# Tuning a nanobody against an S4 domain protein

The starting design was a 123-residue nanobody set against a helix and nearby loops of its target, an RNA-binding S4 domain-containing protein from Sphingobacteriaceae. All structures and binding outcomes here were computed, and none was checked by experiment.

Target sequence: MQTFTLKGEFIQMIQLLKVMNWVEHGAMAQWVVEEGLVKYNGEVDLRKRLKVKVGDIVEFDGNKVKII

Starting nanobody: EVQLVESGGGLVQAGGSLRLFCAASGFTDDNYASSWLRQAPGKRREWVALISPSGSQFYADSVKDRFTISRDNAKNTVSLQMNSLKPEDTAIYFCARLELRRPRGRGHHINYWGQGTQVTVSS

Modelled complex:
């Protein structure tokens, strides 16, 4: 499982997807979140600007990352 | 073979309008997103707009409320209506297709590109 070291209090969901290189660009990030293809802590979440924090787990397209 | 061909580019005065078209052929998968990207000389290619398989539309902040992406499934075309054009919109515009083939498999998306069409906006 990949990890991402958070430098601030949070990272927005669509920024995390881009930083992890799981999407081609910001438009794809928005698309896949709104389509229900992203899981936040095991559950589908549609919030594009969700604040992802230390301890959270995000999953998309067979990829999984823990925020540390 | 699969093919994406852009058309409708040209020279237009600032404040004017232009409509780009993207014709697709050879594709067999209907679960795809279509998008427009652009590249100005000496700059990185940037996304402009995307229309999802369900018809949801997404725009870059720089073009929001000025550009409209649409899809005509009967003609297998995607278009970009560009209004209130500015000199900074000058670029080669590319259409692209993103296919999500397998939610749990490798190679979850495939990105196809056209050759581009030039848009030049004069001040």

Residues are numbered sequentially along each chain, without an antibody numbering scheme. The interface centred on W31 of the target helix, surrounded by the nanobody's A33 from CDR1, L50, S52, P53 and F58 from CDR2, and L98 and L100 from CDR3. The nanobody's framework residue W47 rested on target H25, G26 and A27, while its S54 and H109 hydrogen-bonded to target E35 and E24, respectively.

Each round made one nanobody mutation in the working design, the best sequence up to that point. Only improvements were carried forward.

## 1. H108L

H108L, in CDR3, had a negative predicted effect and was dropped. The histidine had only grazed target D61, yet the leucine variant could not be placed reliably. A hydrophobic side chain may suit that acidic neighbour poorly, but so light a contact explains little.

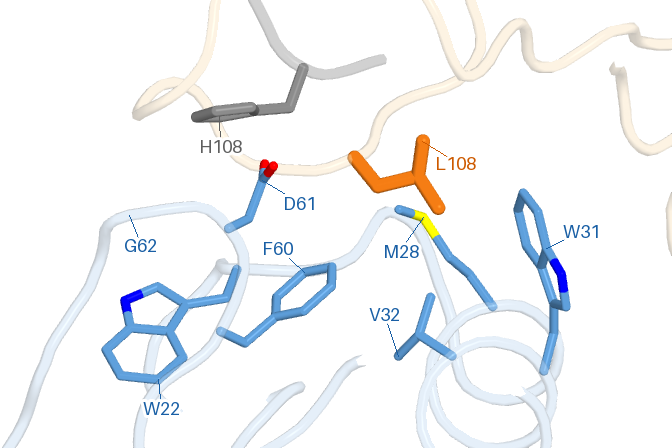
H108L laid onto the earlier pose, with the old side chain in gray, the new one in orange and target residues, including D61 and G62, in blue. Here and below, any dashes link polar atoms that lie close in one sampled model; the discussion ignores those that don't recur across predictions.

## 2. F58N

In CDR2, F58N was predicted to diminish binding sharply. Phenylalanine had lain across Q30, W31 and E34 of the target helix, and with asparagine no convincing complex emerged. A short polar amide probably could not replace the ring's broad packing surface.

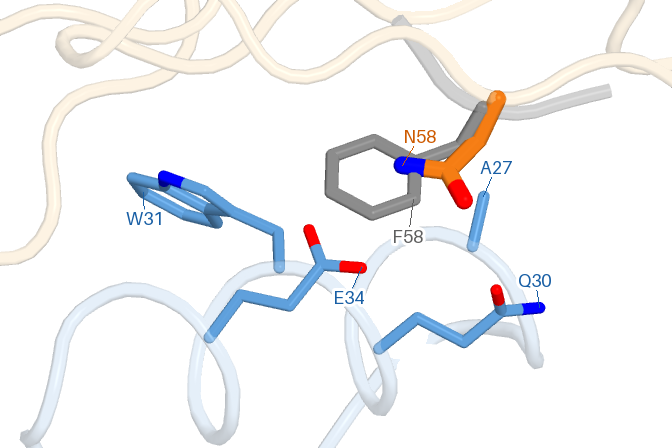
F58N beside target A27, Q30, W31 and E34.

## 3. A33I

The CDR1 mutation A33I was expected to reduce affinity greatly. Alanine's methyl group had sat directly against target W31, whereas the isoleucine variant had no dependable binding position. There may have been too little room for a branched side chain.

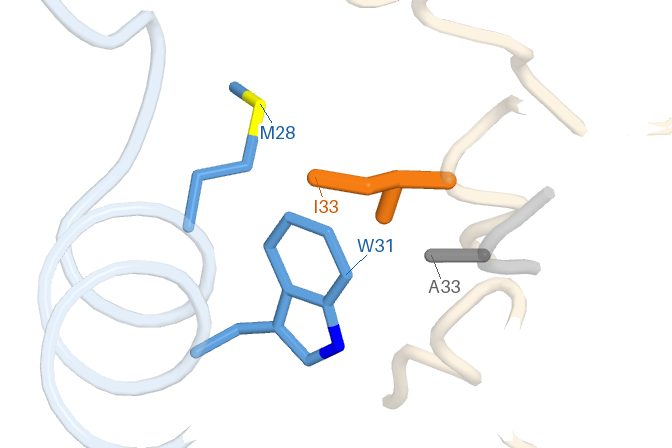
A33I with target M28 and W31.

## 4. L100E

The predicted effect of L100E, in CDR3, was strongly negative. Leucine had made a nonpolar contact with target W31, and glutamate left the docking uncertain. Burying a charge against tryptophan means giving up water without gaining a charged partner, a plausible reason for the loss.

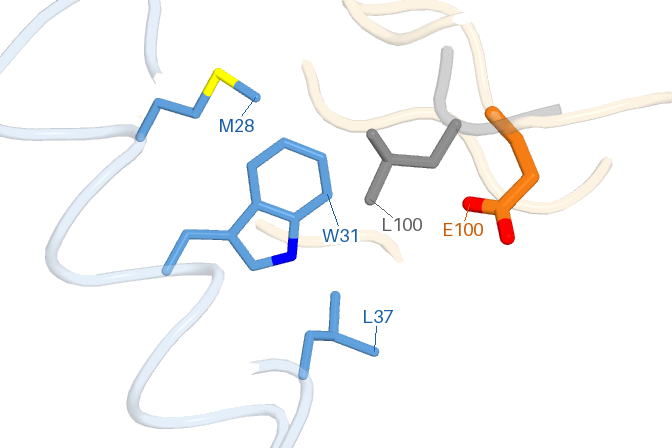
L100E overlaid on the earlier pose near target M28, W31 and L37.

## 5. S52H

S52H was predicted to diminish binding substantially. This CDR2 serine had nestled against target W31, and the histidine variant found no well-defined fit. Its imidazole ring was probably too bulky for the space.

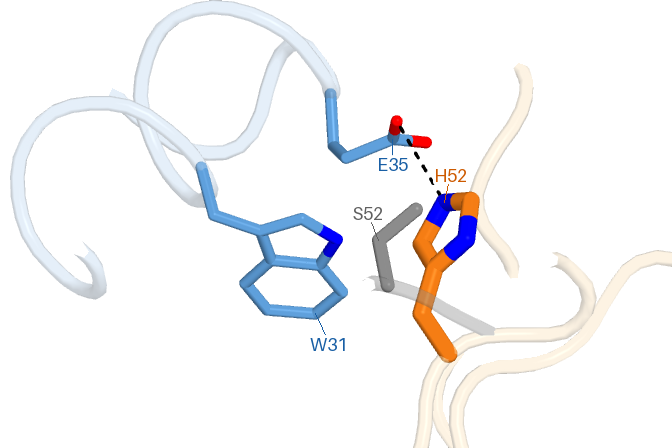
S52H next to target W31 and E35.

## 6. A33F

Back in CDR1, A33F had a large negative predicted effect. Alanine's close contact with target W31 gave way to an unreliable model of the complex. Aromatic rings can stack on tryptophan, but they need room, and the isoleucine and phenylalanine results both suggested that there was little.

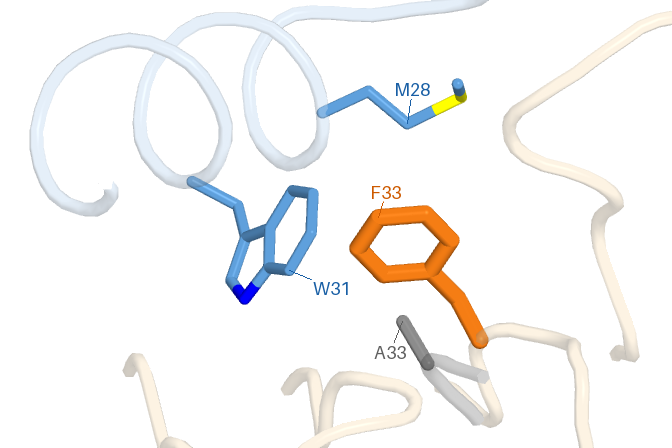
A33F alongside target M28 and W31.

## 7. S52D

S52D, in CDR2, was expected to reduce affinity severely. Serine had touched target W31, but with aspartate the nanobody's placement was uncertain. Like histidine, aspartate is larger than serine, and its charge may also have been repelled by nearby target E35.

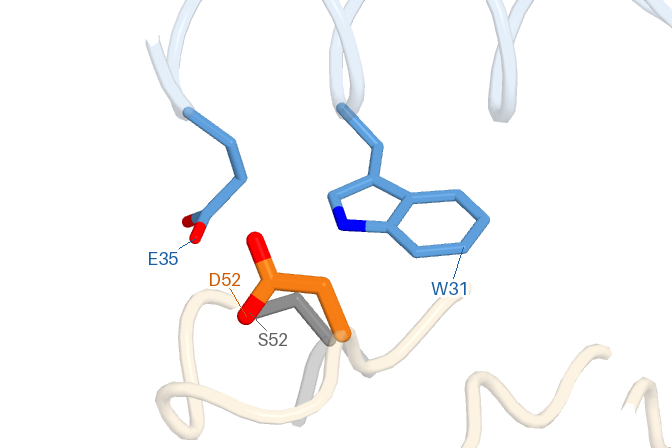
S52D superimposed on the earlier pose with target W31 and E35.

## 8. S54T

For the CDR2 mutation S54T, the predicted effect was heavily negative. Serine had hydrogen-bonded to target E35, and although threonine retains a hydroxyl, no trustworthy interface resulted. The added methyl may have disturbed the hydroxyl's orientation or the loop's shape, but the contacts did not explain so large a loss.

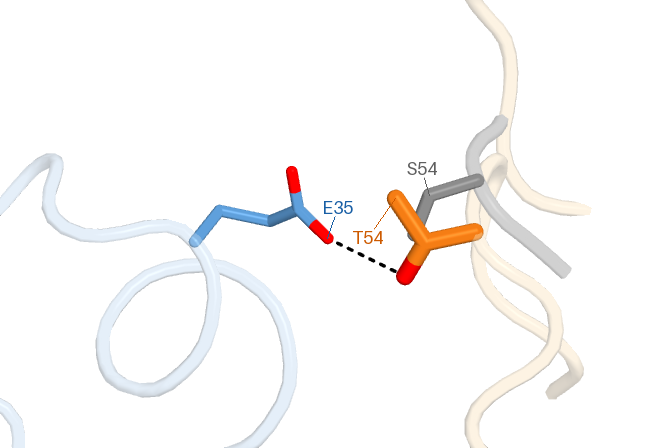
S54T and target E35.

## 9. F58H

F58H was predicted to diminish binding by a wide margin. The CDR2 phenylalanine had covered target Q30, W31 and E34, while the histidine variant lacked a clear binding mode. Aromaticity alone seemed insufficient, perhaps because histidine's ring is smaller and more polar.

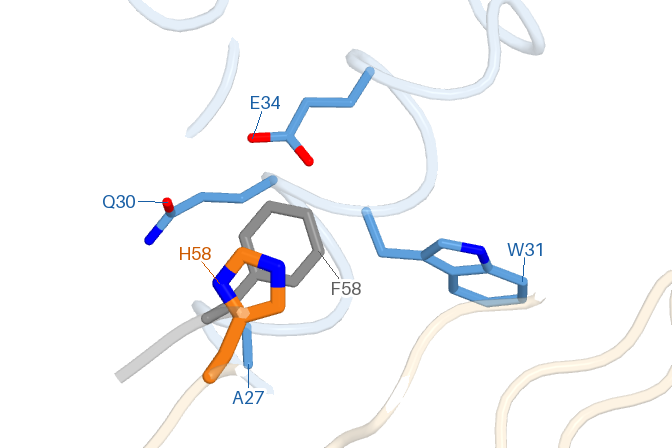
F58H near target A27, Q30, W31 and E34.

## 10. F58Q

At the same position, F58Q was expected to reduce affinity drastically, so the starting sequence remained the working design. No credible arrangement replaced the ring's packing against target Q30, W31 and E34. Glutamine reaches further than asparagine, which suggested that length could not substitute for a wide, flat face.

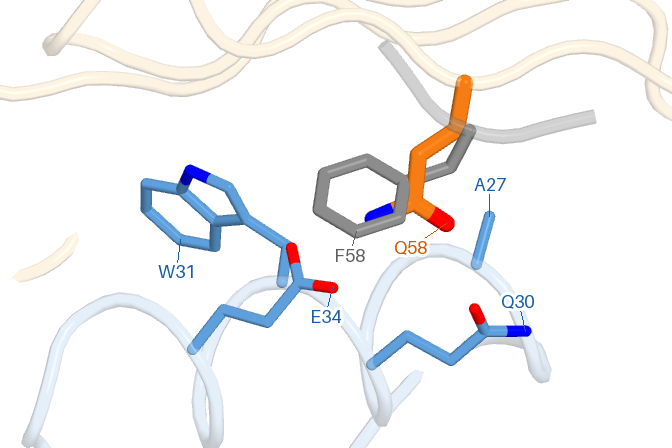
F58Q with target A27, Q30, W31 and E34.

## 11. F58Y

F58Y was predicted to boost binding and entered the working design. Tyrosine preserved the CDR2 contacts with target Q30, W31 and E34 and added a hydrogen bond to E34. Unlike asparagine, histidine and glutamine, it offers a polar group while keeping the six-membered ring. That combination probably suited a helix surface with a tryptophan beside a carboxylate.

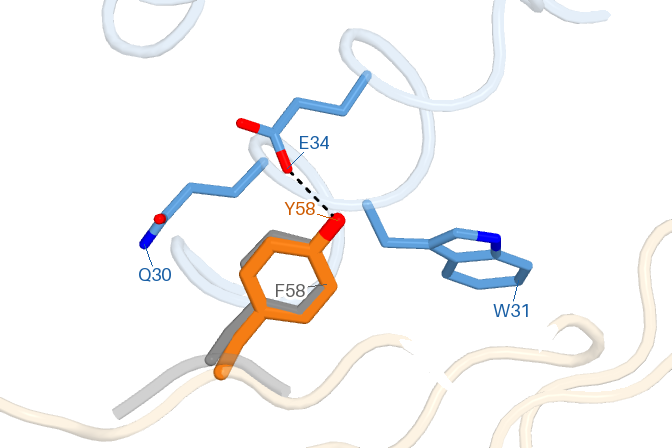
F58Y against target Q30, W31 and E34.

## 12. L100F

In CDR3, L100F had a strongly negative predicted effect and was discarded. Leucine had leaned on target W31, but the phenylalanine variant could not be docked convincingly. Together with the glutamate result, this implied that shape mattered as well as hydrophobicity.

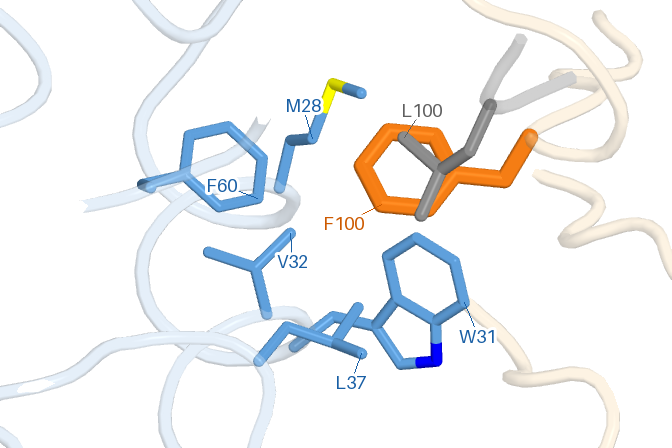
L100F among target M28, W31, V32, L37 and F60.

## 13. A33F

A33F, now tried with Y58 in the nanobody, was again expected to reduce affinity greatly. Replacing the alanine beside target W31 once more left the complex ill-defined. The change in CDR2 had apparently made no extra room at CDR1.

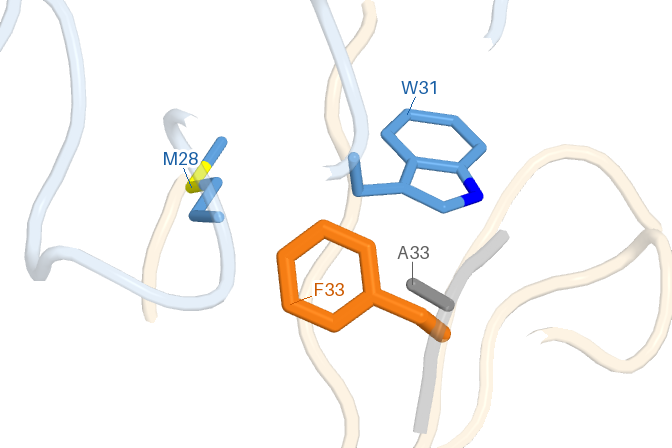
A33F shown with target M28 and W31.

## 14. L98A

L98A was predicted to diminish binding steeply. In the working design, this CDR3 leucine contacted target E24, M28 and W31, and the alanine variant had no reliable placement. A lone methyl group probably could not span that patch and left a gap.

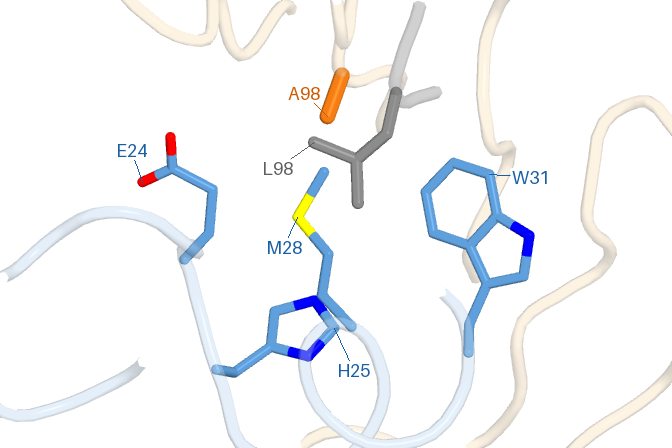
L98A facing target E24, H25, M28 and W31.

## 15. L98I

L98I was expected to enhance affinity, and it joined F58Y in the working design. Isoleucine met target E24, M28 and W31, just as leucine had, so the contacts did not account for the gain. It retains the hydrophobic volume that alanine lacked, and branching nearer the backbone may have given a snugger fit.

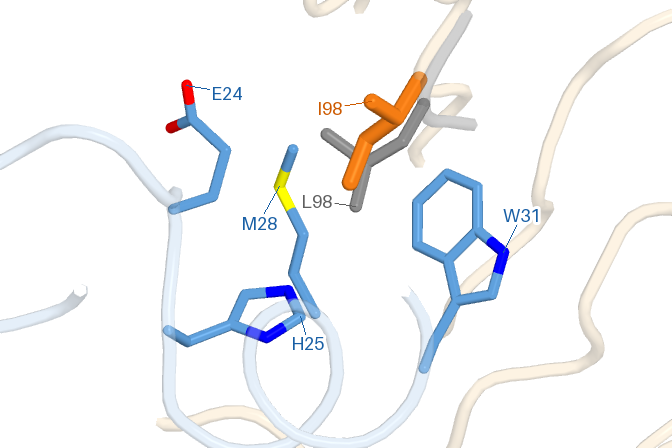
L98I beside target E24, H25, M28 and W31.

## 16. L50Y

The predicted effect of L50Y, in CDR2, was severely negative, leaving the working design unchanged. Leucine had fitted against target A27 and W31, whereas tyrosine yielded no persuasive complex. Its long, rigid ring may have crowded the helix or pushed a hydroxyl into nonpolar surroundings.

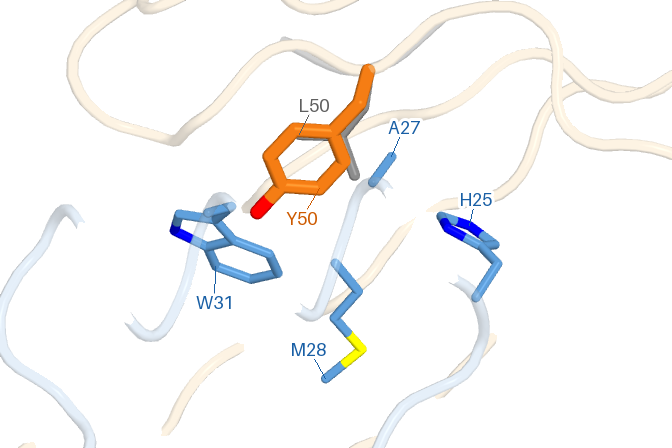
L50Y laid onto the earlier pose near target H25, A27, M28 and W31.

## 17. G107P

G107P, in CDR3, had a positive predicted effect and was kept. Proline, like glycine before it, only brushed target D61 and G62. The new contacts arose elsewhere in the loop, where nanobody R101 settled against target D61 and G62, and nanobody H109 against D61. Proline restricts the backbone, so it may have helped indirectly by holding CDR3 in a shape that brought those residues to the target.

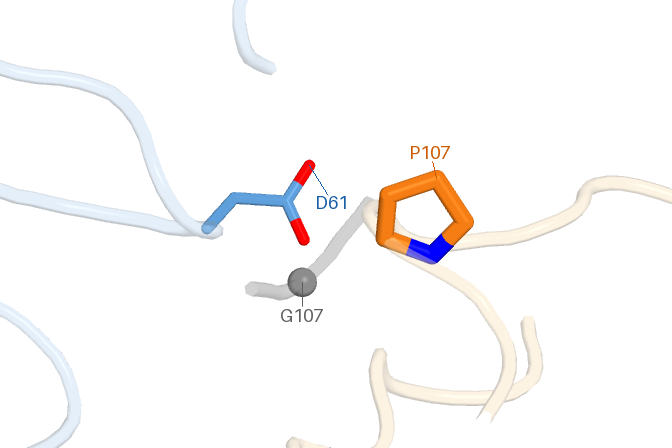
G107P near target D61.

## 18. H109R

H109R was predicted to diminish binding greatly and was not retained. The CDR3 histidine had packed against target E24, M28 and D61, with hydrogen bonds to E24 and D61 and a backbone hydrogen bond to D61. Arginine still touched M28, formed a salt bridge with E24 and hydrogen-bonded to the backbone of target W22, but it lost D61.

Nanobody R101 also came away from target D61 and G62, and nanobody L100 from target L37. The salt bridge apparently could not repay this wider disruption of CDR3.

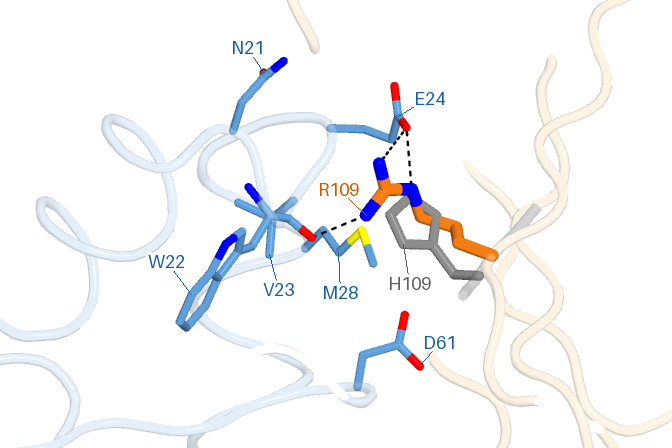
H109R with target W22, E24, M28 and D61.

## 19. S52H

Retried in the updated working design, S52H was expected to reduce affinity sharply and was rejected. By then, the CDR2 serine both touched target W31 and hydrogen-bonded to target E35. Histidine again left the binding mode unresolved, consistent with a tight site suited to a small hydroxyl-bearing side chain.

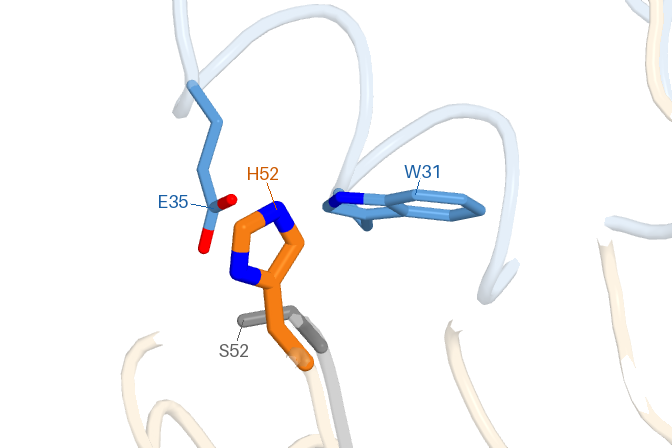
S52H overlaid on the earlier pose beside target W31 and E35.

## What the target wants from a binder

The best design of the series carried F58Y, L98I and G107P. It ranked far above the start in predicted binding, and its interface was modelled with confidence.

Final nanobody: EVQLVESGGGLVQAGGSLRLFCAASGFTDDNYASSWLRQAPGKRREWVALISPSGSQYYADSVKDRFTISRDNAKNTVSLQMNSLKPEDTAIYFCARIELRRPRGRPHHINYWGQGTQVTVSS

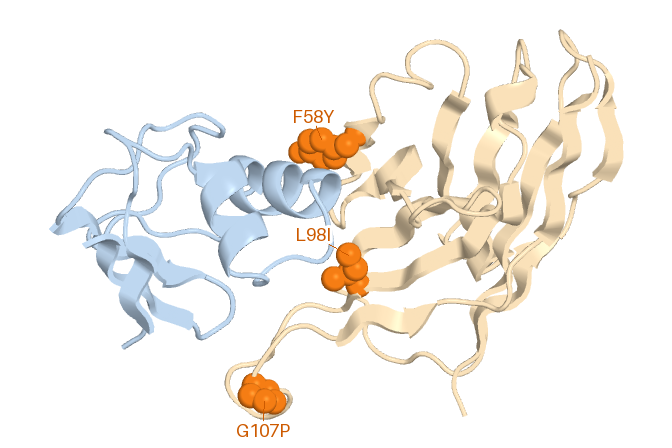
The whole final complex, with the target in pale blue, the nanobody in pale orange and the side chains changed by F58Y, L98I and G107P as orange spheres.

The predictions favored a closely fitted shell around target W31. On the nanobody, that meant small side chains at A33 and S52, medium aliphatic ones at L50, I98 and L100, and a broad ring at position 58, preferably tyrosine with its hydrogen bond to target E34. Nanobody W47 and P53 also contributed packing but were never varied.

Around that core, the models favored mostly neutral hydrogen-bonding partners for the target's acidic residues. Nanobody S52, S54 and S56 engaged target E35, nanobody H109 and N111 engaged target E24, and nanobody H108 and H109 engaged target D61. Proline was preferred over glycine at nanobody position 107, probably because it shaped CDR3.

The predictions argued against extra bulk at nanobody positions 33, 50, 52, 54 and 100, negative charge at 52 or 100, smaller side chains at 58 or 98, leucine at 108 and arginine at 109. They favored mutations that preserved the existing packing while refining its shape, adding a hydrogen bond or restraining a loop.